A tyrosine on one strand of profilin offers a binder a broad aromatic face, with a loop and an acidic helix nearby. The target here is this actin-binding protein, from a Dothideomycetes fungus, and the binder is a nanobody. Every structure and outcome below comes from computer prediction, and none has been checked by experiment.

Target sequence: MREVVNAFKDKGDATGVKAVQSTGLHIAGEKFIVLKADERSLYGKKGREGIVIVKTTQALLVTHYPETVQPGAAANTVEQLADYLIGVGY

Starting nanobody: EVQLQASGGGLVQAGGSLRLSCAASGRTSSVHAMAWFRQAPGKEREFVTAINFFGDITSYTDSVKGRFTISRDNAKNTVYLEMNSLKPEDTAVYYCATRSSGSTYYWYKPAQYDYWGQGTQVTVSS

Computed backbone of the complex, before any changes:
Amino acid sequence: MREVVNAFKDKGDATGVKAVQSTGLHIAGEKFIVLKADERSLYGKKGREGIVIVKTTQALLVTHYPETVQPGAAANTVEQLADYLIGVGY
Amino acid sequence: EVQLQASGGGLVQAGGSLRLSCAASGRTSSVHAMAWFRQAPGKEREFVTAINFFGDITSYTDSVKGRFTISRDNAKNTVYLEMNSLKPEDTAVYYCATRSSGSTYYWYKPAQYDYWGQGTQVTVSS
């Protein structure tokens, strides 16, 4: 979780590219290739599986998706939940 | 801080084809969904199509389904609109737009988009 917090604090270069996009994101001893990292969202991949992390006002939504789930479907689900939580103050 | 540059418009006969491009620059890490809207003279800006970051979720307004195809190239921060079987009613200024949310929540609404391109004119003659 420290890497995740640091990734969100990282403002990145002039185009917004963050350090984790080069180093990867390490969670529970596993390395994820970072496909996207911005102010609110981190998308990581390990093989055909992945992780979607979205920051709200008060929380981090951390989701793992198996190879049977389309990455965009997983990301959309988490992002919609994040939008809802932000809208109600979380 | 995101700039969008639309291109590829022009004059084409009915039944013809055009390919629009929209390149993003600036703080492109903030770009999630990308969309095309269009505006004909005297009309409100209307949704045409949108695509998510991964490119695996798309939406099209009914009048363009089967004729238009949206795609994106994230390495180039560019979205494309392939327009086939063009009709005179497709005549409009086409605007690309981007939003920072990764969700599809109301992404057919112009108010959901943070950055807009200057537009490119498409004119379809009969």

Nanobody residues are numbered sequentially, without an antibody scheme. The target's tyrosine is Tyr43, and it meets the binder's His32, Phe53 and Phe54. Of the three binding loops, CDR1 reaches the target's loop around Thr15, CDR2 the region around Gly72, and CDR3 the helix from Asn76 to Asp83. Each trial alters the running best, initially the starting nanobody.

## Trial 1: Position 27

The swap is arginine 27 to asparagine, in CDR1. The arginine hydrogen-bonds to the target's Lys11 backbone, rests against Gly16 and forms a salt bridge with Glu39.

The change is predicted to be harmless, and the running best stands. Asn27 makes no lasting contact, and the binder's Thr28 loses its backbone bond to the target's Thr15. These links seem to contribute little, perhaps because water competes for them.

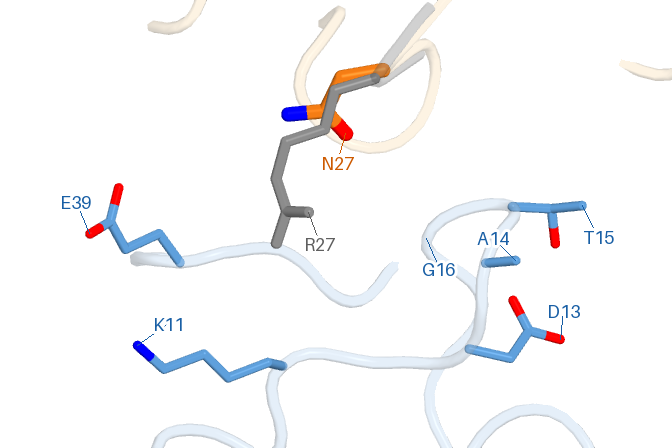
Arginine 27 to asparagine, with the old side chain gray, the new one orange and target residues, including Lys11, Gly16 and Glu39, blue. In every panel, a dashed line is a polar contact in that particular model; only those that persist from model to model count as bonds in the text.

## Trial 2: Position 103

In CDR3, serine 103 to asparagine replaces a residue that lies against the target's Glu79 and Gln80 and hydrogen-bonds to Asp83.

The calculation favors this swap, and it joins the running best. Asn103 keeps the same partners, although the binder's Thr104 loses its bond to the target's Gln80. The longer amide may fit this polar helix face better.

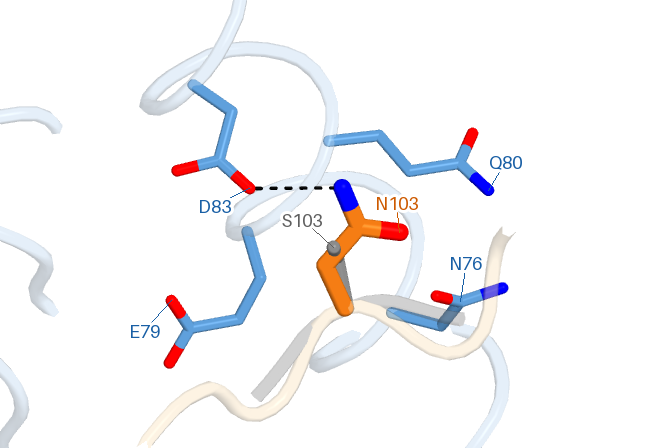
Serine 103 to asparagine beside the target's Glu79, Gln80 and Asp83.

## Trial 3: Positions 28 and 102

Threonine 28 to glutamate comes with glycine 102 to serine. Thr28 bonds backbone to backbone with the target's Thr15, while Gly102 grazes Tyr43, Asn76 and Glu79.

The pair is predicted to be very harmful and is dropped. Glu28 keeps the backbone bond and Ser102 hydrogen-bonds to the target's Tyr43, but the binder's Ser29 loses bonds to the Thr15 and Gly16 backbone. Either swap could be responsible.

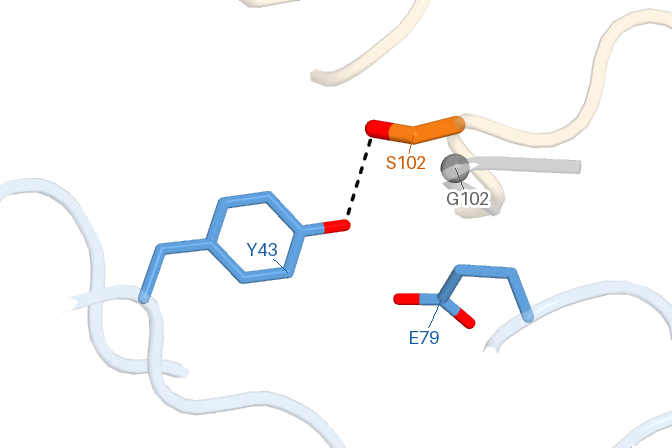
Glycine 102 to serine near the target's Tyr43 and Glu79.

## Trial 4: Position 57

Isoleucine 57 to proline alters a CDR2 residue that rests on the target's Gly72.

This is expected to hurt greatly, so isoleucine stays. The variant cannot be placed reliably on the target, leaving its contacts unknown. Proline restricts the backbone and lacks an amide hydrogen, so it may distort CDR2.

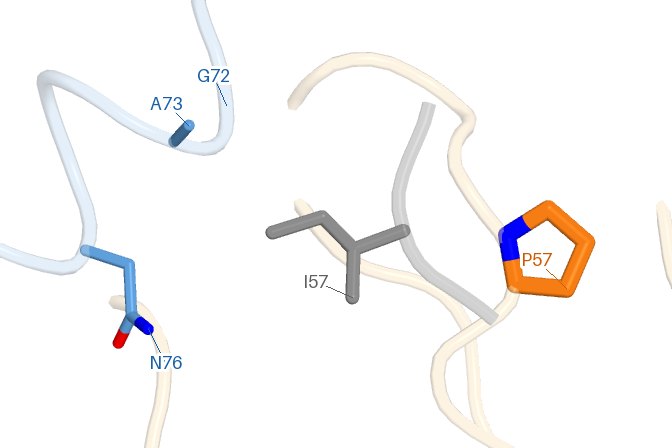
Isoleucine 57 to proline, overlaid on the earlier design's pose, near the target's Gly72, Ala73 and Asn76.

## Trial 5: Position 104

Next is threonine 104 to leucine, in CDR3. The threonine sits against the target's Asn76 and hydrogen-bonds to it through both backbone and side chain.

The swap is predicted to be helpful and is carried forward. Leu104 gives up the side-chain bond but keeps the backbone bond and the packing. A larger nonpolar surface over Asn76 is probably worth more than the hydroxyl.

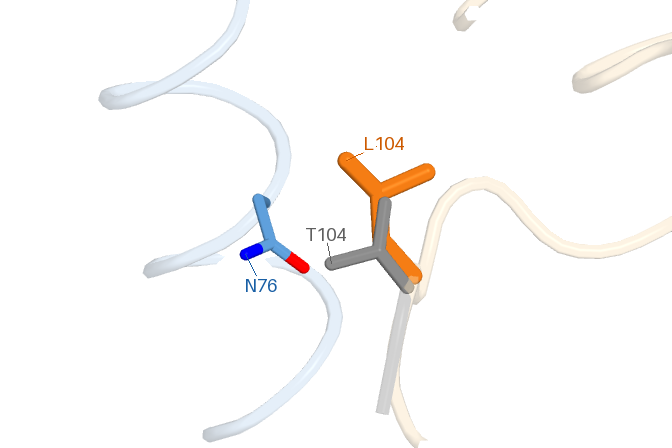
Threonine 104 to leucine at the target's Asn76.

## Trial 6: Positions 26 and 29

Glycine 26 to tyrosine accompanies serine 29 to glutamate. Gly26 skims the target's Thr15. Ser29 nestles against Gly16 and hydrogen-bonds to the Thr15 and Gly16 backbone, while its own backbone bonds to Lys36.

The calculation disfavors the pair, and neither is kept. Tyr26 only brushes the target's Thr15 and Val17, and Glu29 retains just the Lys36 bond. The binder's Arg27 and Thr28 also lose bonds, suggesting that this stretch of CDR1 pulls away.

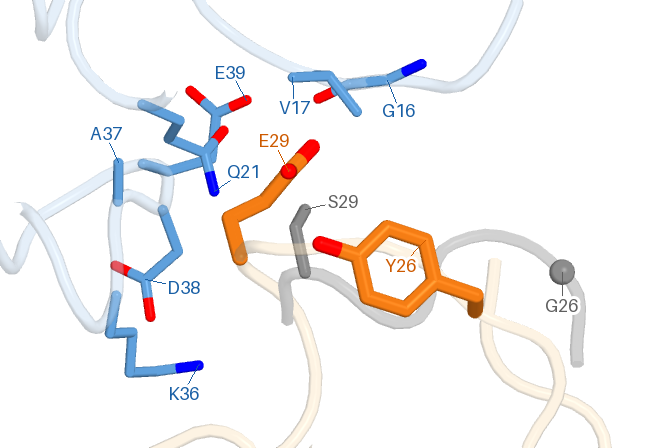
Serine 29 to glutamate and glycine 26 to tyrosine, near the target's Gly16, Val17 and Lys36.

## Trial 7: Positions 31 and 54

The swaps are valine 31 to isoleucine and phenylalanine 54 to tyrosine. Val31's backbone bonds to the target's Lys36, and Phe54 lies among Leu35, Tyr43, Pro71, Gly72 and Ala75.

Together they are expected to help, and both enter the running best. Ile31 keeps the backbone bond, and Tyr54 stays against the target's Tyr43, Pro71 and Gly72 while leaving Leu35 and Ala75. The binder's Arg27 gains a bond to the target's Asp13 backbone. These contacts do not clearly explain the gain or assign it to either swap.

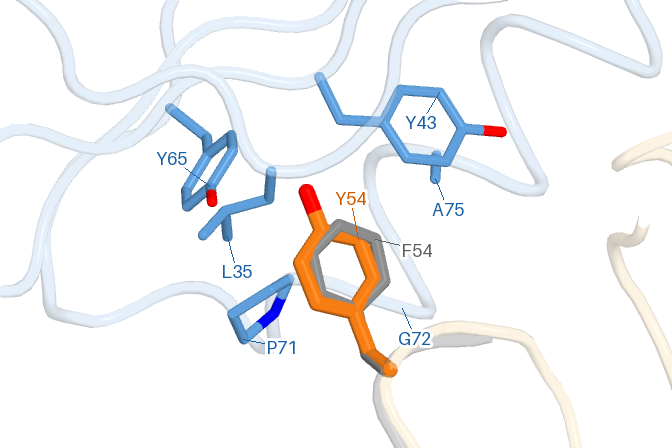
Phenylalanine 54 to tyrosine among the target's Leu35, Tyr43, Pro71, Gly72 and Ala75.

## Trial 8: Position 99

Arginine 99 to alanine shortens a CDR3 residue with no lasting target contact.

The calculation is indifferent, and Arg99 remains. Alanine also stays clear of the target, although the binder's Asn103 now leans on the target's Asp83. The long side chain appears dispensable.

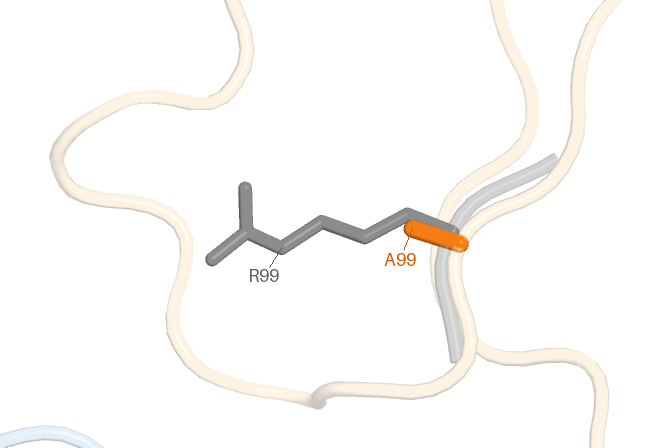
Arginine 99 to alanine, with no target residue close enough to draw.

## Trial 9: Positions 26 and 29

Glycine 26 to glutamine is paired with serine 29 to proline. Gly26 lightly touches the target's Ala14 and Thr15, and Ser29 bonds to Thr15, Gly16 and Lys36.

This combination is predicted to be harmful and is set aside. Gln26 grazes the target's Thr15, Pro29 loses its hold, and the binder's Arg27 and Thr28 shed their bonds to the target loop. As in trial 6, losing serine's hydroxyl is a plausible cause, but both trials also remove the flexible Gly26.

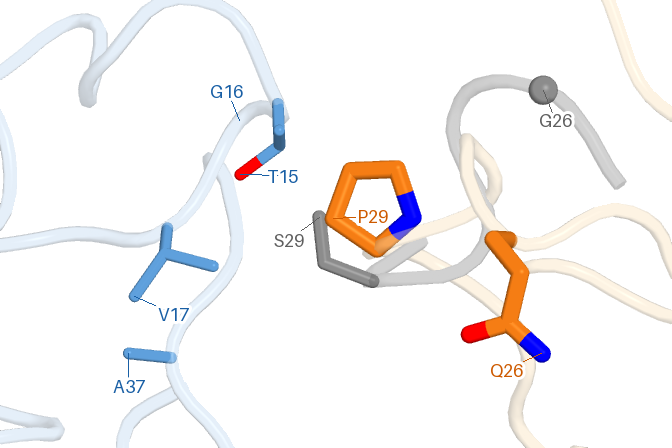
Serine 29 to proline and glycine 26 to glutamine, near the target's Thr15, Gly16 and Val17.

## Trial 10: Position 109

Lysine 109 to arginine changes a CDR3 residue that does not engage the target.

No real effect is predicted, so lysine stays. Arginine keeps the charge and likewise finds no partner.

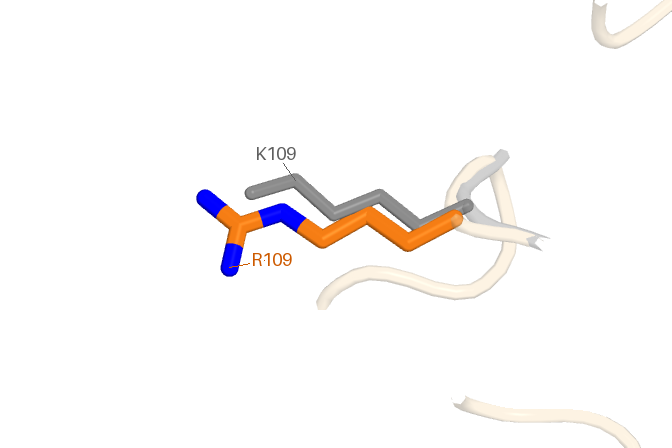
Lysine 109 to arginine, with no target residue in drawing range.

## Trial 11: Positions 100 and 108

Serine 100 to asparagine and tyrosine 108 to glutamine both fall in CDR3, at positions without persistent target contacts.

The pair is expected neither to help nor to hurt, and is not adopted. Both new residues remain off the interface, which probably explains the tolerance.

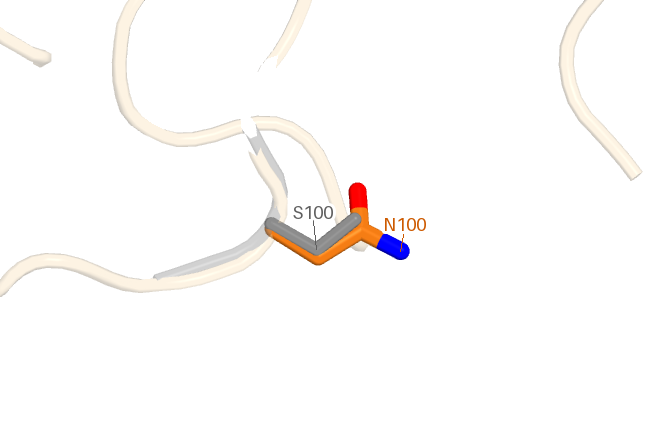
Serine 100 to asparagine, with no target residue near enough to show.

## Trial 12: Position 53

Phenylalanine 53 to aspartate replaces a CDR2 ring that presses against the target's Leu35, Lys36 and Tyr43.

The swap is disfavored by the calculation, and Phe53 is retained. Asp53 reaches only Tyr43. This patch, including the lysine's hydrocarbon stem, probably suits a broad nonpolar ring better than a short charged group.

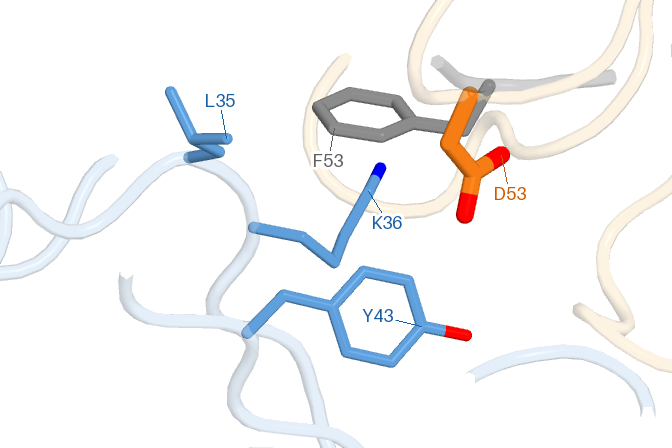
Phenylalanine 53 to aspartate against the target's Leu35, Lys36 and Tyr43.

## Trial 13: Positions 31 and 102

Isoleucine 31 to methionine comes with glycine 102 to serine. Ile31's backbone bonds to the target's Lys36, and Gly102 skims Tyr43, Asn76 and Glu79.

The pair is expected to hurt badly and is discarded. Met31 keeps the backbone bond, Ser102 touches and hydrogen-bonds to the target's Glu79, and the binder's Tyr105 meets the target's Gln80. These added contacts do not explain the loss. Ser102 is shared with trial 3, suggesting that the position needs glycine's small size or flexibility, though this swap is never tested alone.

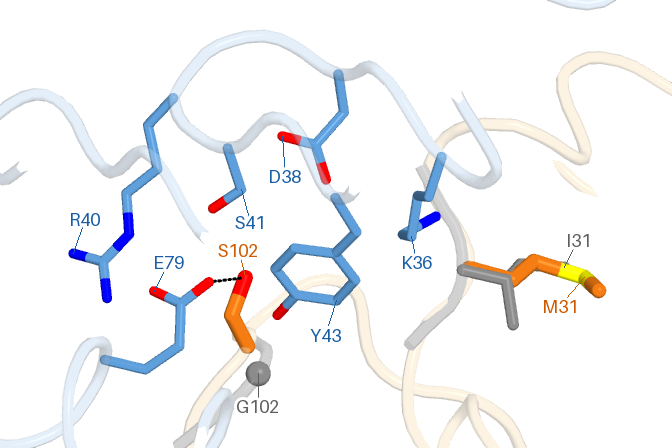
Glycine 102 to serine and isoleucine 31 to methionine, near the target's Lys36, Tyr43 and Glu79.

## Trial 14: Position 103

Asparagine 103 to glycine removes a side chain that lies along the target's Glu79 and Gln80 and bonds to Asp83.

The change is predicted to be harmful, so Asn103 stays. Gly103 bonds to Asp83 through its backbone, while the binder's Gly102 and Tyr105 pick up contacts with the target's Glu79 and Gln80, respectively. These apparently cannot replace a side chain covering the helix, consistent with asparagine also outperforming the smaller serine.

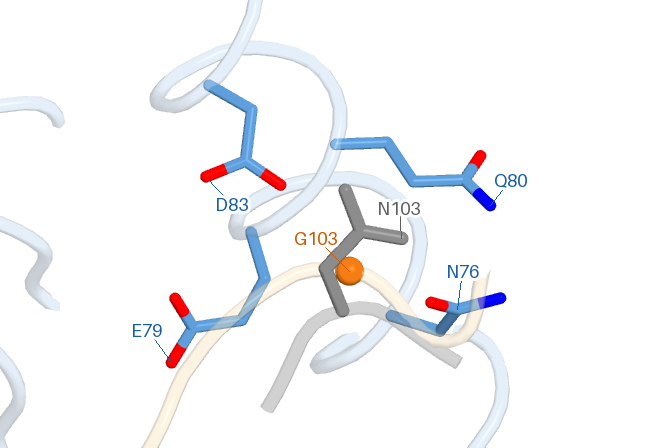
Asparagine 103 to glycine beside the target's Glu79, Gln80 and Asp83.

## Trial 15: Positions 100 and 114

Serine 100 to asparagine is combined with aspartate 114 to alanine. Neither CDR3 residue holds on to the target.

The swaps are predicted to be harmless, and the running best is unchanged. Neither replacement makes a lasting contact, so the interface is probably undisturbed.

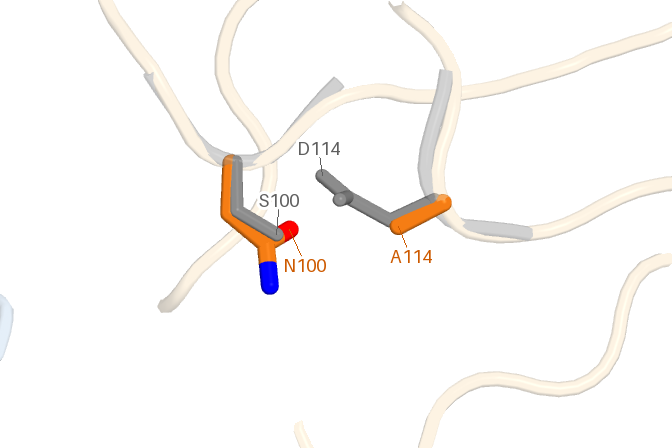
Serine 100 to asparagine and aspartate 114 to alanine, with no target residue close enough to appear.

## Trial 16: Positions 30 and 105

The swaps are serine 30 to alanine and tyrosine 105 to arginine. Ser30 brushes the target's Lys36 and Asp38, and Tyr105 brushes Gln80.

The calculation shows no clear preference, and neither is kept. Ala30 grazes the same residues, and Arg105 grazes the target's Asn76 and Gln80. Such marginal contacts seem to matter little.

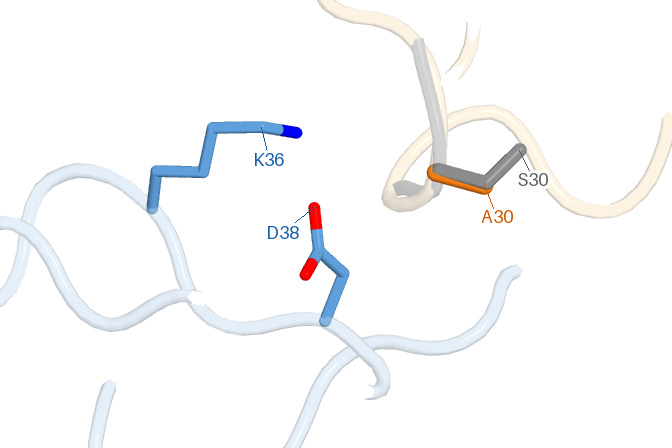
Serine 30 to alanine near the target's Lys36 and Asp38.

## The design and its target

The overall best comes from trial 7 and carries Ile31, Tyr54, Asn103 and Leu104. It is predicted to bind far better than the start, with a confidently modelled interface.

Final nanobody: EVQLQASGGGLVQAGGSLRLSCAASGRTSSIHAMAWFRQAPGKEREFVTAINFYGDITSYTDSVKGRFTISRDNAKNTVYLEMNSLKPEDTAVYYCATRSSGNLYYWYKPAQYDYWGQGTQVTVSS

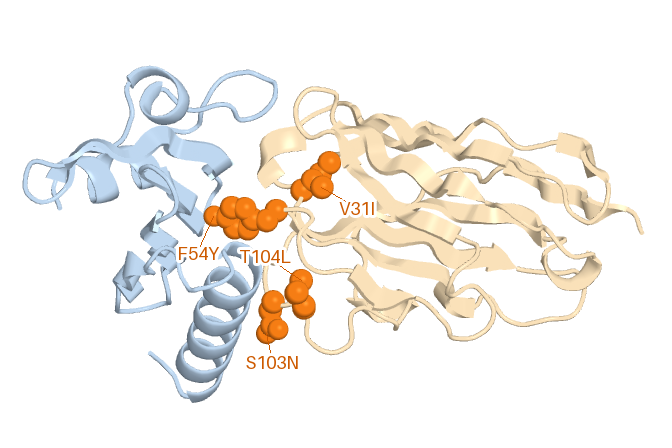
The final complex, with the target pale blue, the binder pale orange and side chains that differ from the start as orange spheres.

The predictions favor aromatic cover around the target's Tyr43, supplied by the binder's Phe53 and Tyr54 alongside His32. On the target's helix, they favor a polar amide at binder position 103, facing Glu79, Gln80 and Asp83, and a nonpolar leucine at 104 over Asn76. In CDR1, they favor keeping Gly26 with the small, hydrogen-bonding Ser29 against the target's Thr15 and Gly16. Ile31, whose backbone holds the target's Lys36, is favored jointly with Tyr54.

The binder's Arg27 and the noncontacting CDR3 positions tested appear tolerant. The predictions argue against aspartate at 53, proline at 57, glycine at 103, replacing Gly26 and Ser29 together and, probably, a side chain at 102, even one that adds a hydrogen bond.